Student: The target is a single-stranded DNA-binding protein from Crocinitomicaceae: MRIQQMNHVNLIGQMSSEPTFVEAGGKKIARFSLSTKETYLDEEGNTKDTKNWHSITAWGRWVPILEQLGTKGQALAIEGRLKSRFYNTNGKRQSFTEIEINDLVIL

The starting antibody Fv, numbered sequentially along each chain, is: VH: EVKLLESGGGLVKPGGSLKLSCTASGISLKGKAMSWVRQIPEKRLEWVASISAFGSEDYPDSVAGRFTISRDNVRNILYLQMSSLRSEDTALYYCARLNNRDYWGQGTLVTVSS VL: DIVMTQAAFSNPVTLGTSASISCRSTKSIENEGGITFLYWYLQKPGQSPQLLIYQVSKRASGVPNRFSSSGSGTDFTLRISRVEAEDVGVYYCAQRYLSRFTFGGGTKLEIK

Predicted starting complex, target first:
Amino acid sequence: MRIQQMNHVNLIGQMSSEPTFVEAGGKKIARFSLSTKETYLDEEGNTKDTKNWHSITAWGRWVPILEQLGTKGQALAIEGRLKSRFYNTNGKRQSFTEIEINDLVIL
Amino acid sequence: EVKLLESGGGLVKPGGSLKLSCTASGISLKGKAMSWVRQIPEKRLEWVASISAFGSEDYPDSVAGRFTISRDNVRNILYLQMSSLRSEDTALYYCARLNNRDYWGQGTLVTVSS
Amino acid sequence: DIVMTQAAFSNPVTLGTSASISCRSTKSIENEGGITFLYWYLQKPGQSPQLLIYQVSKRASGVPNRFSSSGSGTDFTLRISRVEAEDVGVYYCAQRYLSRFTFGGGTKLEIK
């Protein structure tokens, strides 16, 4: 039996940063932060809220759309995949996870 | 607080040139689409230039070849270089960030007259 | 090329009543994905344009809910319920395609 690998993310949230636009390796790329809010009960039964921030990367047809949308607070649904990115800061190698979108729906 | 302040307007003769500046504070212009929009007093608004987040420029036919939009990301200034000016270019010129949360300057007046 | 057409004047309205302002495009302005980048602006005397509505029907931050807007395809309407004296000015519709903008000629709201 062959095990098929999967890398798939779905998020519904709000843009928590205005998109930034960069050109790297001949590609036009948009990057922004998407926040998701979750509500849970703590050990004492009190309602608590938490936010998570997700680094989103878009390219291709999504770039001009994001340029036109352009503002914090825009509600979005995204479907994409996790990508690891590496960089050096002051001689240290660091990494972070971003989500490269495949599809985007404006809510 | 985001603020856009235009300058460089004035009186110029037909065929002349003028360079408008828009100084931005509270927002970095780097990597952002910016526009110039003009308004003849008590008449319609007319878009005259845009620069994309990647530096690509676009213009309507009415000013193409005569106007050039540019920016200095270090000084955070947007420019509009106007040449071969005509009387119909007389207008109040606004610097604008046109997205779903707009920022507009107060405008700088350009008068093209003999 | 797309032309946005508005009547130059609204019918004069009595304070506290409703007003409607129409905007028509020469062809559909719905883009890929069903998004319509249509905007409404108010320019009060002596001021810069102020964004009221974006994406056809979404109110910009700080805009009262007595402003509403609807439409699709080529026909769009801004409605102002309970018109106030501060609503006097010129209302512009606008559409955006990539980095290009097209403004309507403006409709002046008049109070009786």

Tutor: All structures and effects on binding here are computed, not measured, and reflect how a structure prediction model rates the interface.

Student: What does the first trial, heavy-chain K32H+A53L+F54I, do?

Tutor: The starting design has no reliable placement on the target, so the old residues have no assignable contacts. The calculation disfavors these replacements. The variant's placement is just as uncertain, leaving no structural explanation.

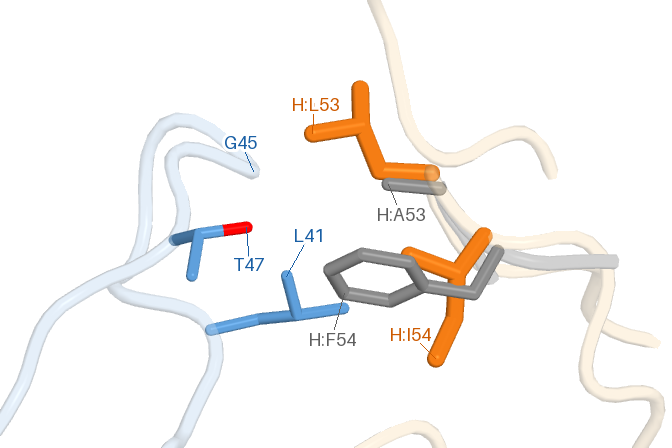
Heavy-chain A53L+F54I near target Leu41, Gly45 and Thr47, with the old binder laid onto the new pose; old side chains are gray, new ones orange and target residues blue. Throughout, dashed lines are the polar contacts of just the one model drawn; the text goes by what most predictions agree on, which may be fewer bonds.

Student: And heavy-chain F54Q+N99T with light-chain K58Y?

Tutor: Again the original contacts are unknown. This set is also disfavored and gives no dependable pose, so the starting design remains the parent.

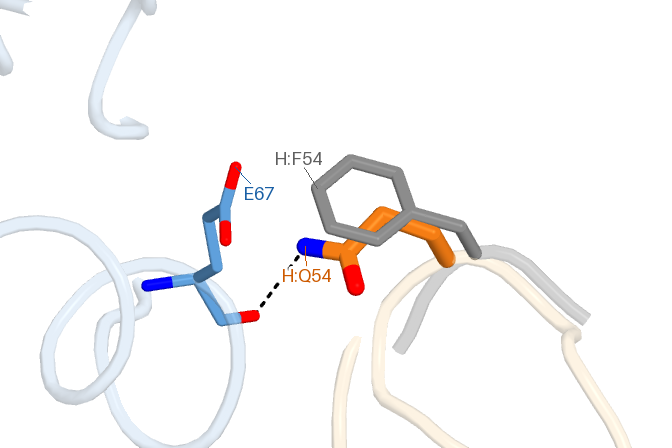
Heavy-chain F54Q near target Glu67, with the old binder overlaid on the new pose.

Student: What about heavy-chain F54S with light-chain R96D?

Tutor: Neither old residue has a known partner. The pair is disfavored by the calculation, and the binding mode stays unresolved.

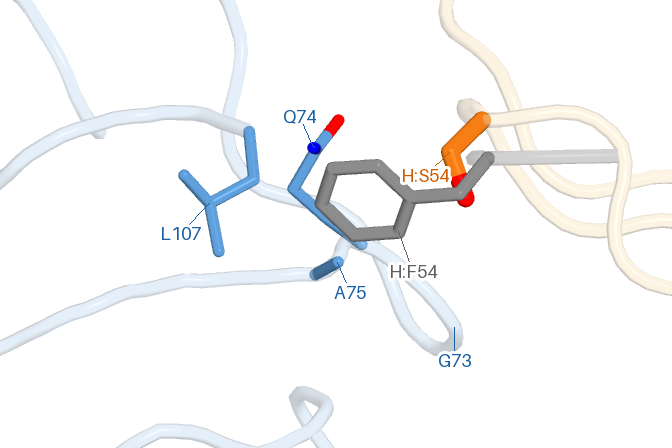
Heavy-chain F54S near target Gly73, Gln74, Ala75 and Leu107, with the old binder overlaid on the new pose.

Student: How does light-chain G33A+F37L fare?

Tutor: Both sit in CDR-L1, with no contacts established. The calculation favors the pair, which becomes the parent. A defined pose appears, with light-chain Ala33 against target Ile65 and light-chain Leu37 against target Gln68 and Leu69. Alanine may steady the loop, and leucine may fit this helical surface better than a rigid ring, but their contributions cannot be separated.

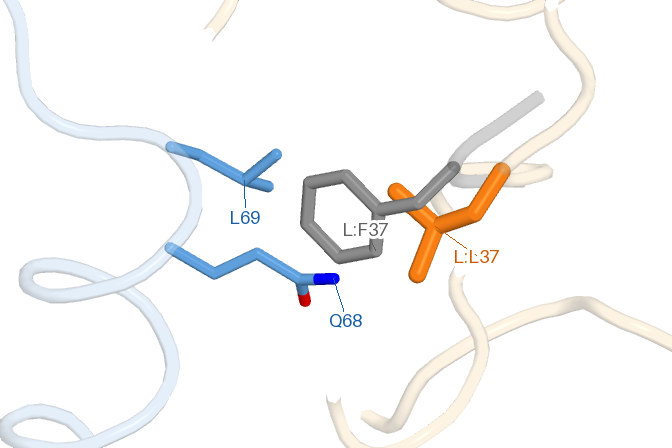
Light-chain F37L beside target Gln68 and Leu69.

Student: What happens with heavy-chain F54W+S56W and light-chain I35S?

Tutor: In CDR-H2, heavy-chain Phe54 nestles among target Phe21, Val22, Lys28 and Val63, while heavy-chain Ser56 grazes that lysine. Light-chain Ile35 rests on target Leu69 and Ile106. The trial is strongly disfavored, and the pose becomes unreliable. Two tryptophans may crowd one patch while serine strips hydrophobic contact from the other.

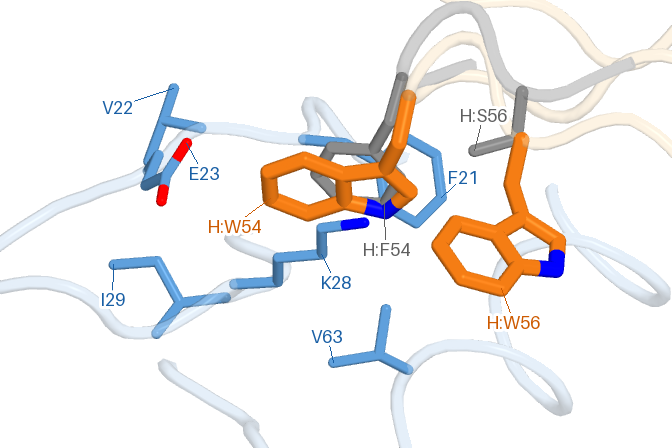
Heavy-chain F54W+S56W with target Phe21, Val22, Lys28 and Val63.

Student: And light-chain I35V+R96T+F101Y?

Tutor: Light-chain Ile35 covers target Leu69 and Ile106. In CDR-L3, the Arg96 backbone hydrogen-bonds to target Gln68, which light-chain Phe101 only brushes. This combination is favored and carried forward.

Light-chain Val35 keeps both hydrophobic partners, Thr96 keeps the backbone bond and adds another hydrogen bond to target Gln68, and light-chain Tyr101 makes no lasting contact. Light-chain Ala33 also gains packing and a backbone-to-backbone bond with target Ile106. The added bonds plausibly help, though no replacement is tested alone.

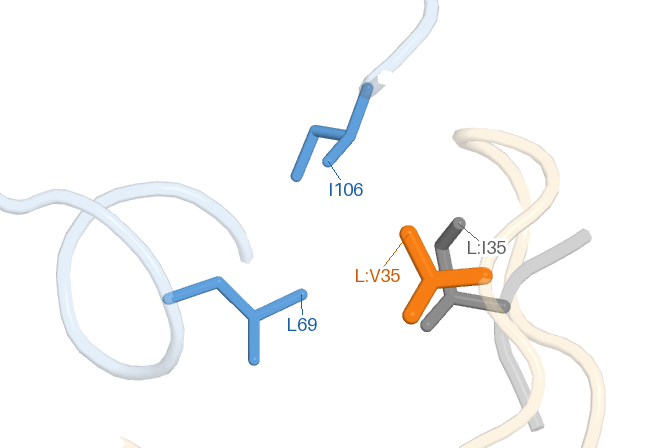
Light-chain I35V beside target Leu69 and Ile106.

Student: What comes of heavy-chain S56A+N100Y with light-chain T96I?

Tutor: Heavy-chain Ser56 skims target Lys28, heavy-chain Asn100 in CDR-H3 bonds to the backbone of target Leu69, and light-chain Thr96 holds target Gln68. The calculation disfavors this heavily, and no trustworthy pose remains. Isoleucine lacks threonine's hydroxyl and tyrosine is much larger than asparagine, so lost hydrogen bonds and crowding are both possible causes.

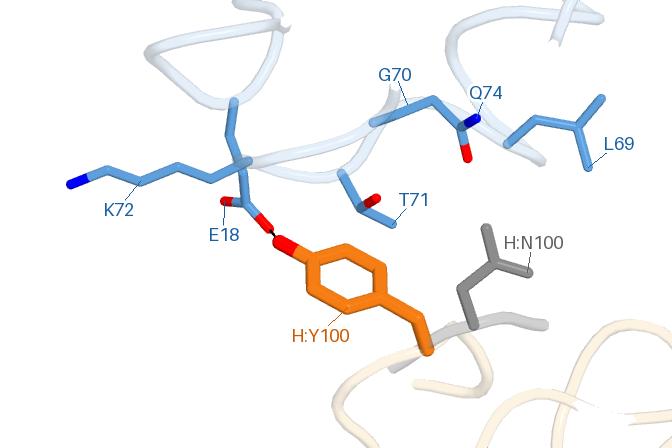
Heavy-chain N100Y near target Glu18, Leu69, Gly70 and Gln74.

Student: What does heavy-chain A33I do alone?

Tutor: This CDR-H1 alanine lies against target Glu67. Isoleucine is favored by the calculation and joins the parent. It reaches both target Glu67 and Gln68, and heavy-chain Phe54 now meets that glutamate too. The larger branched side chain probably fills spare room beside the helix, apparently outweighing a lost salt bridge between heavy-chain Arg97 and target Glu18.

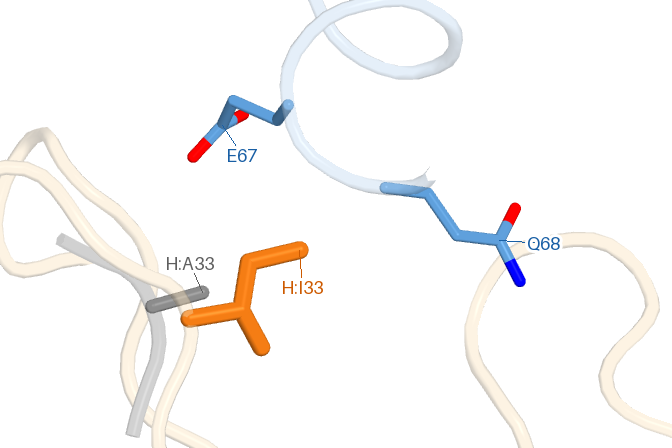
Heavy-chain A33I beside target Glu67 and Gln68.

Student: And light-chain Y39F?

Tutor: The tyrosine makes only glancing contact with target Leu69. Removing its hydroxyl is disfavored. Phenylalanine has no consistent target contact, but so small a loss explains little; the hydroxyl might help organize the neighboring loops.

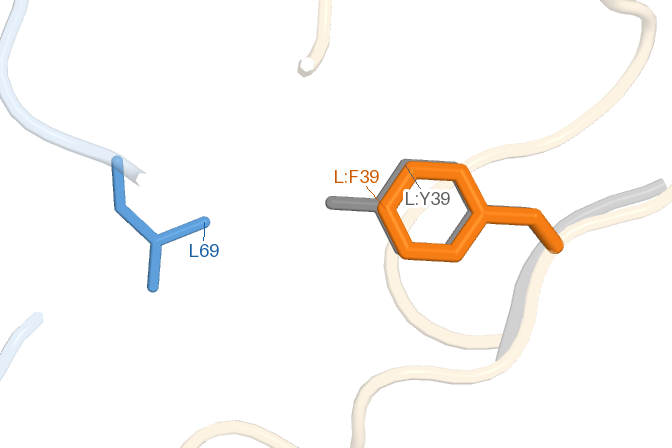
Light-chain Y39F near target Leu69.

Student: How about heavy-chain G31D+N100R with light-chain N31H?

Tutor: All three make marginal contacts: heavy-chain Gly31 with target Phe21, heavy-chain Asn100 with target Leu69 and Gln74, and light-chain Asn31 with target Ile65 and Leu69. The calculation disfavors the set.

Heavy-chain Asp31 lies against target Thr20 and Phe21 and bonds to the latter's backbone, while light-chain His31 meets target Ile65. However, light-chain Val35 loses target Leu69, and heavy-chain Arg100 merely skirts target Thr71 through Gln74. A long cation may be unwelcome near target Lys72, though its effect is not isolated.

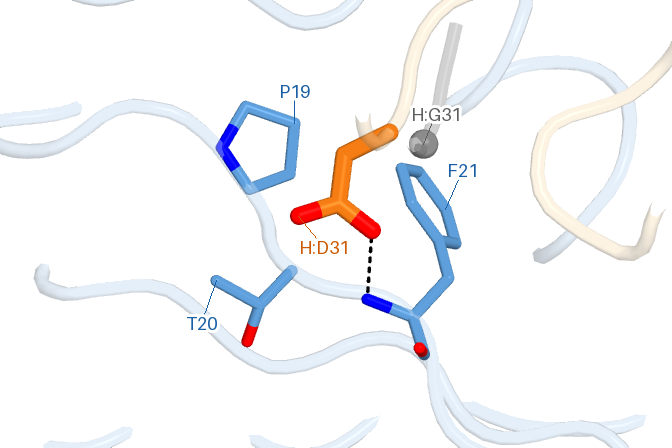
Heavy-chain G31D with target Pro19, Thr20 and Phe21.

Student: Suppose heavy-chain G31D comes with light-chain E30L instead?

Tutor: The glycine brushes target Phe21, and the glutamate has no regular partner on the target. The calculation is essentially indifferent, so the parent stays. Heavy-chain Asp31 makes the same contacts as before, light-chain Leu30 finds none, and light-chain Val35 again loses target Leu69. The gain and loss may cancel.

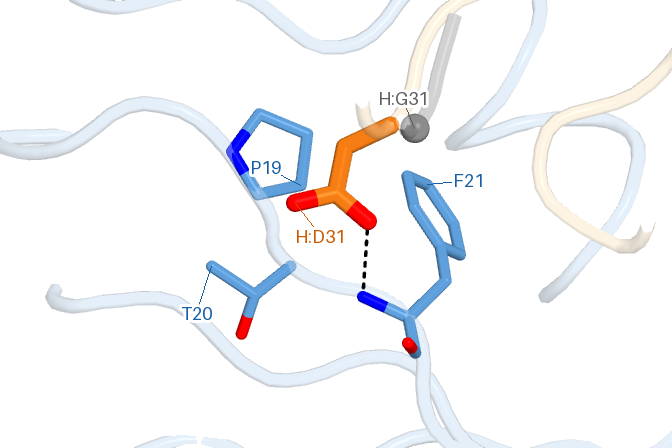
Heavy-chain G31D beside target Pro19, Thr20 and Phe21.

Student: What about light-chain T96S?

Tutor: Threonine bonds to target Gln68 through both backbone and side chain. Serine comes out about level and is not adopted. It preserves both bonds, suggesting that the hydroxyl matters more here than threonine's methyl group.

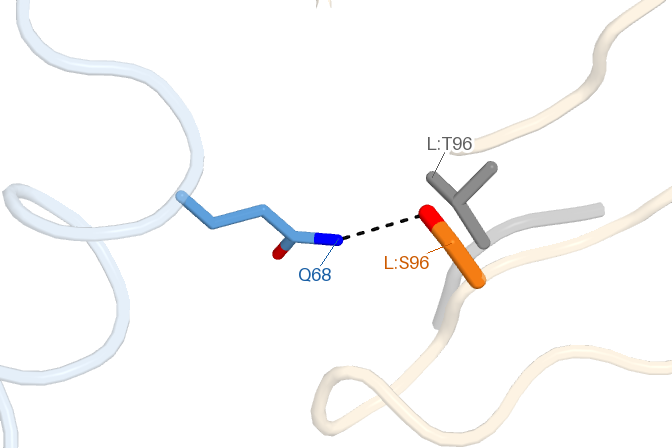
Light-chain T96S beside target Gln68.

Student: How does heavy-chain S52E+F54L with light-chain N31G turn out?

Tutor: Heavy-chain Ser52 grazes target Glu67, and heavy-chain Phe54 contacts target Phe21, Val22, Lys28, Val63 and Glu67. Light-chain Asn31 lightly touches target Ile65 and Leu69. This trial is disfavored by a wide margin.

Heavy-chain Glu52 forms a salt bridge with target Lys28 but sits near the like charge of target Glu67. Heavy-chain Leu54 no longer reaches target Val63 or Glu67. Light-chain Thr96 loses both bonds to target Gln68, although other binder residues pick up that glutamine. Repulsion and thinner packing may together shift the interface.

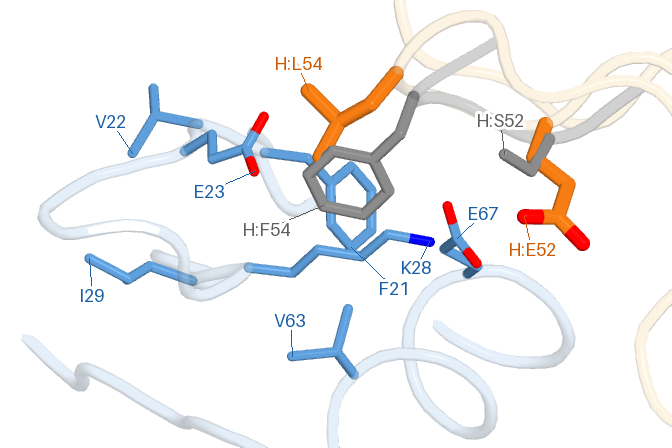
Heavy-chain S52E+F54L among target Phe21, Val22, Lys28, Val63 and Glu67.

Student: And heavy-chain I33Y with light-chain E32L+A33V?

Tutor: Heavy-chain Ile33 spans target Glu67 and Gln68, and light-chain Glu32 makes a salt bridge with target Arg61. Light-chain Ala33 touches target Ile65 and Ile106, pairing with the latter's backbone. The calculation strongly disfavors the change.

The tyrosine retains only target Glu67. The leucine lies against target Arg61, Trp62 and Ile65 but cannot pair charges, and the valine moves to target Trp62, giving up the backbone bond. Extra hydrophobic bulk seems a poor substitute for those specific interactions.

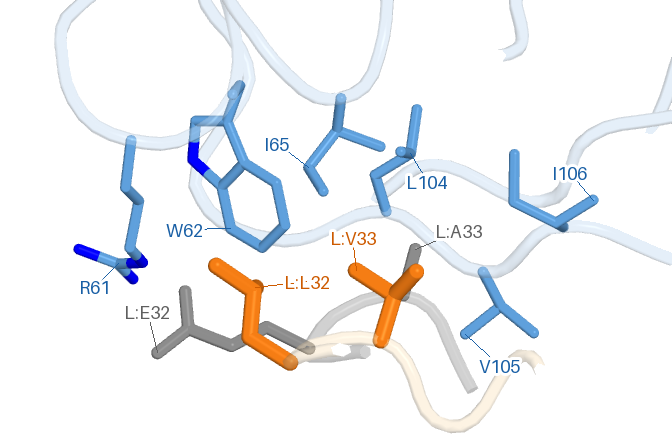
Light-chain E32L+A33V near target Arg61, Trp62, Ile65 and Ile106.

Student: What happens with heavy-chain G31D and light-chain N31H+Y97L?

Tutor: The glycine just reaches target Phe21, the asparagine skims target Ile65 and Leu69, and the CDR-L3 tyrosine has no persistent contact. Favored by the calculation, this variant becomes the parent.

Heavy-chain Asp31 again engages target Thr20 and Phe21, light-chain His31 rests on target Ile65, and light-chain Leu97 has no stable partner. Heavy-chain Arg97 gains a bond to the backbone of target Glu67, and light-chain Glu32 settles against target Arg61 and Trp62, although other CDR-L1 residues lose packing on target Ile65 and Leu69.

Both position 31 replacements also appear in the disfavored trial with heavy-chain N100R. That arginine may be harmful, light-chain Leu97 may help indirectly, or both.

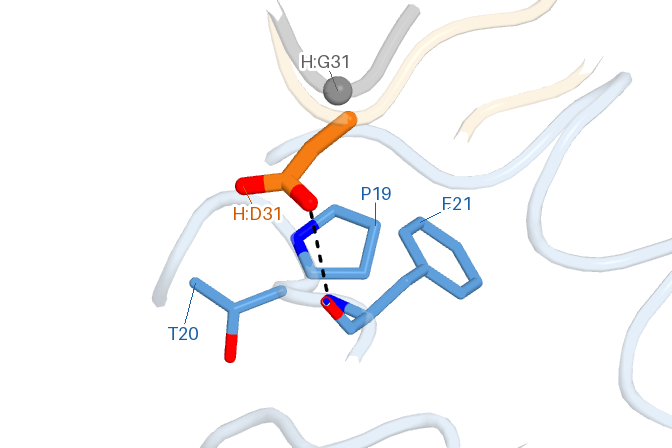
Heavy-chain G31D alongside target Pro19, Thr20 and Phe21.

Student: And heavy-chain D31P+R97Y with light-chain Y39L?

Tutor: Heavy-chain Asp31 contacts target Thr20 and bonds to the target Phe21 backbone, while heavy-chain Arg97 bonds to the backbones of target Glu67 and Gln68. Light-chain Tyr39 grazes target Leu69. These replacements are disfavored. Proline only brushes target Phe21, and the other two new residues make no regular contact. Losing those hydrogen bonds probably costs more than a new one between heavy-chain Ser56 and target Lys28 returns.

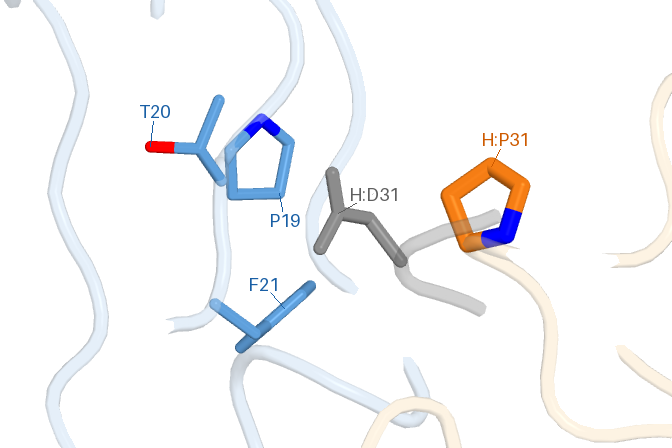
Heavy-chain D31P near target Pro19, Thr20 and Phe21.

Student: Which design is best overall?

Tutor: The one carrying heavy-chain G31D+A33I and light-chain N31H+G33A+I35V+F37L+R96T+Y97L. The calculation favors it greatly over the start, and its interface is confidently predicted. Its sequence is: VH: EVKLLESGGGLVKPGGSLKLSCTASGISLKDKIMSWVRQIPEKRLEWVASISAFGSEDYPDSVAGRFTISRDNVRNILYLQMSSLRSEDTALYYCARLNNRDYWGQGTLVTVSS VL: DIVMTQAAFSNPVTLGTSASISCRSTKSIEHEAGVTLLYWYLQKPGQSPQLLIYQVSKRASGVPNRFSSSGSGTDFTLRISRVEAEDVGVYYCAQTLLSRYTFGGGTKLEIK

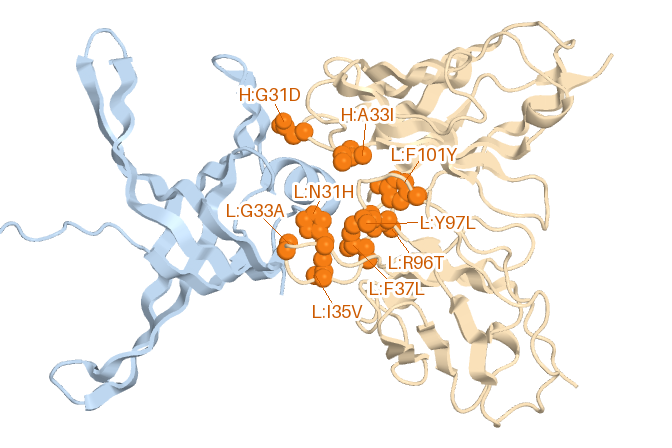
The whole final complex, with the target pale blue, the binder pale orange and side chains that differ from the start as orange spheres.

Student: So what does this target want from a binder?

Tutor: The predictions favor close packing and hydrogen bonds around target Glu67 and Gln68. That means a branched aliphatic residue at heavy-chain 33, where isoleucine gives the only isolated gain, and a small hydroxyl side chain at light-chain 96. Heavy-chain Ala53 and Arg97 and light-chain Ser99 add further hydrogen bonds there.

On one flank, the ring of heavy-chain Phe54 covers the patch around target Phe21, Val22 and Val63, with heavy-chain Asp31 bonding to the nearby backbone. On the other, acidic light-chain Glu32 pairs with target Arg61, light-chain His31 covers target Ile65, and compact light-chain Ala33 and Val35 fit against target Ile106.

The predictions also favor keeping light-chain Tyr39. With less certainty, since the replacements come in groups, they argue against replacing heavy-chain Phe54 or Arg97, putting an acid beside target Glu67, adding bulk at heavy-chain 100 or light-chain 33, and trading polar partners for hydrophobic ones.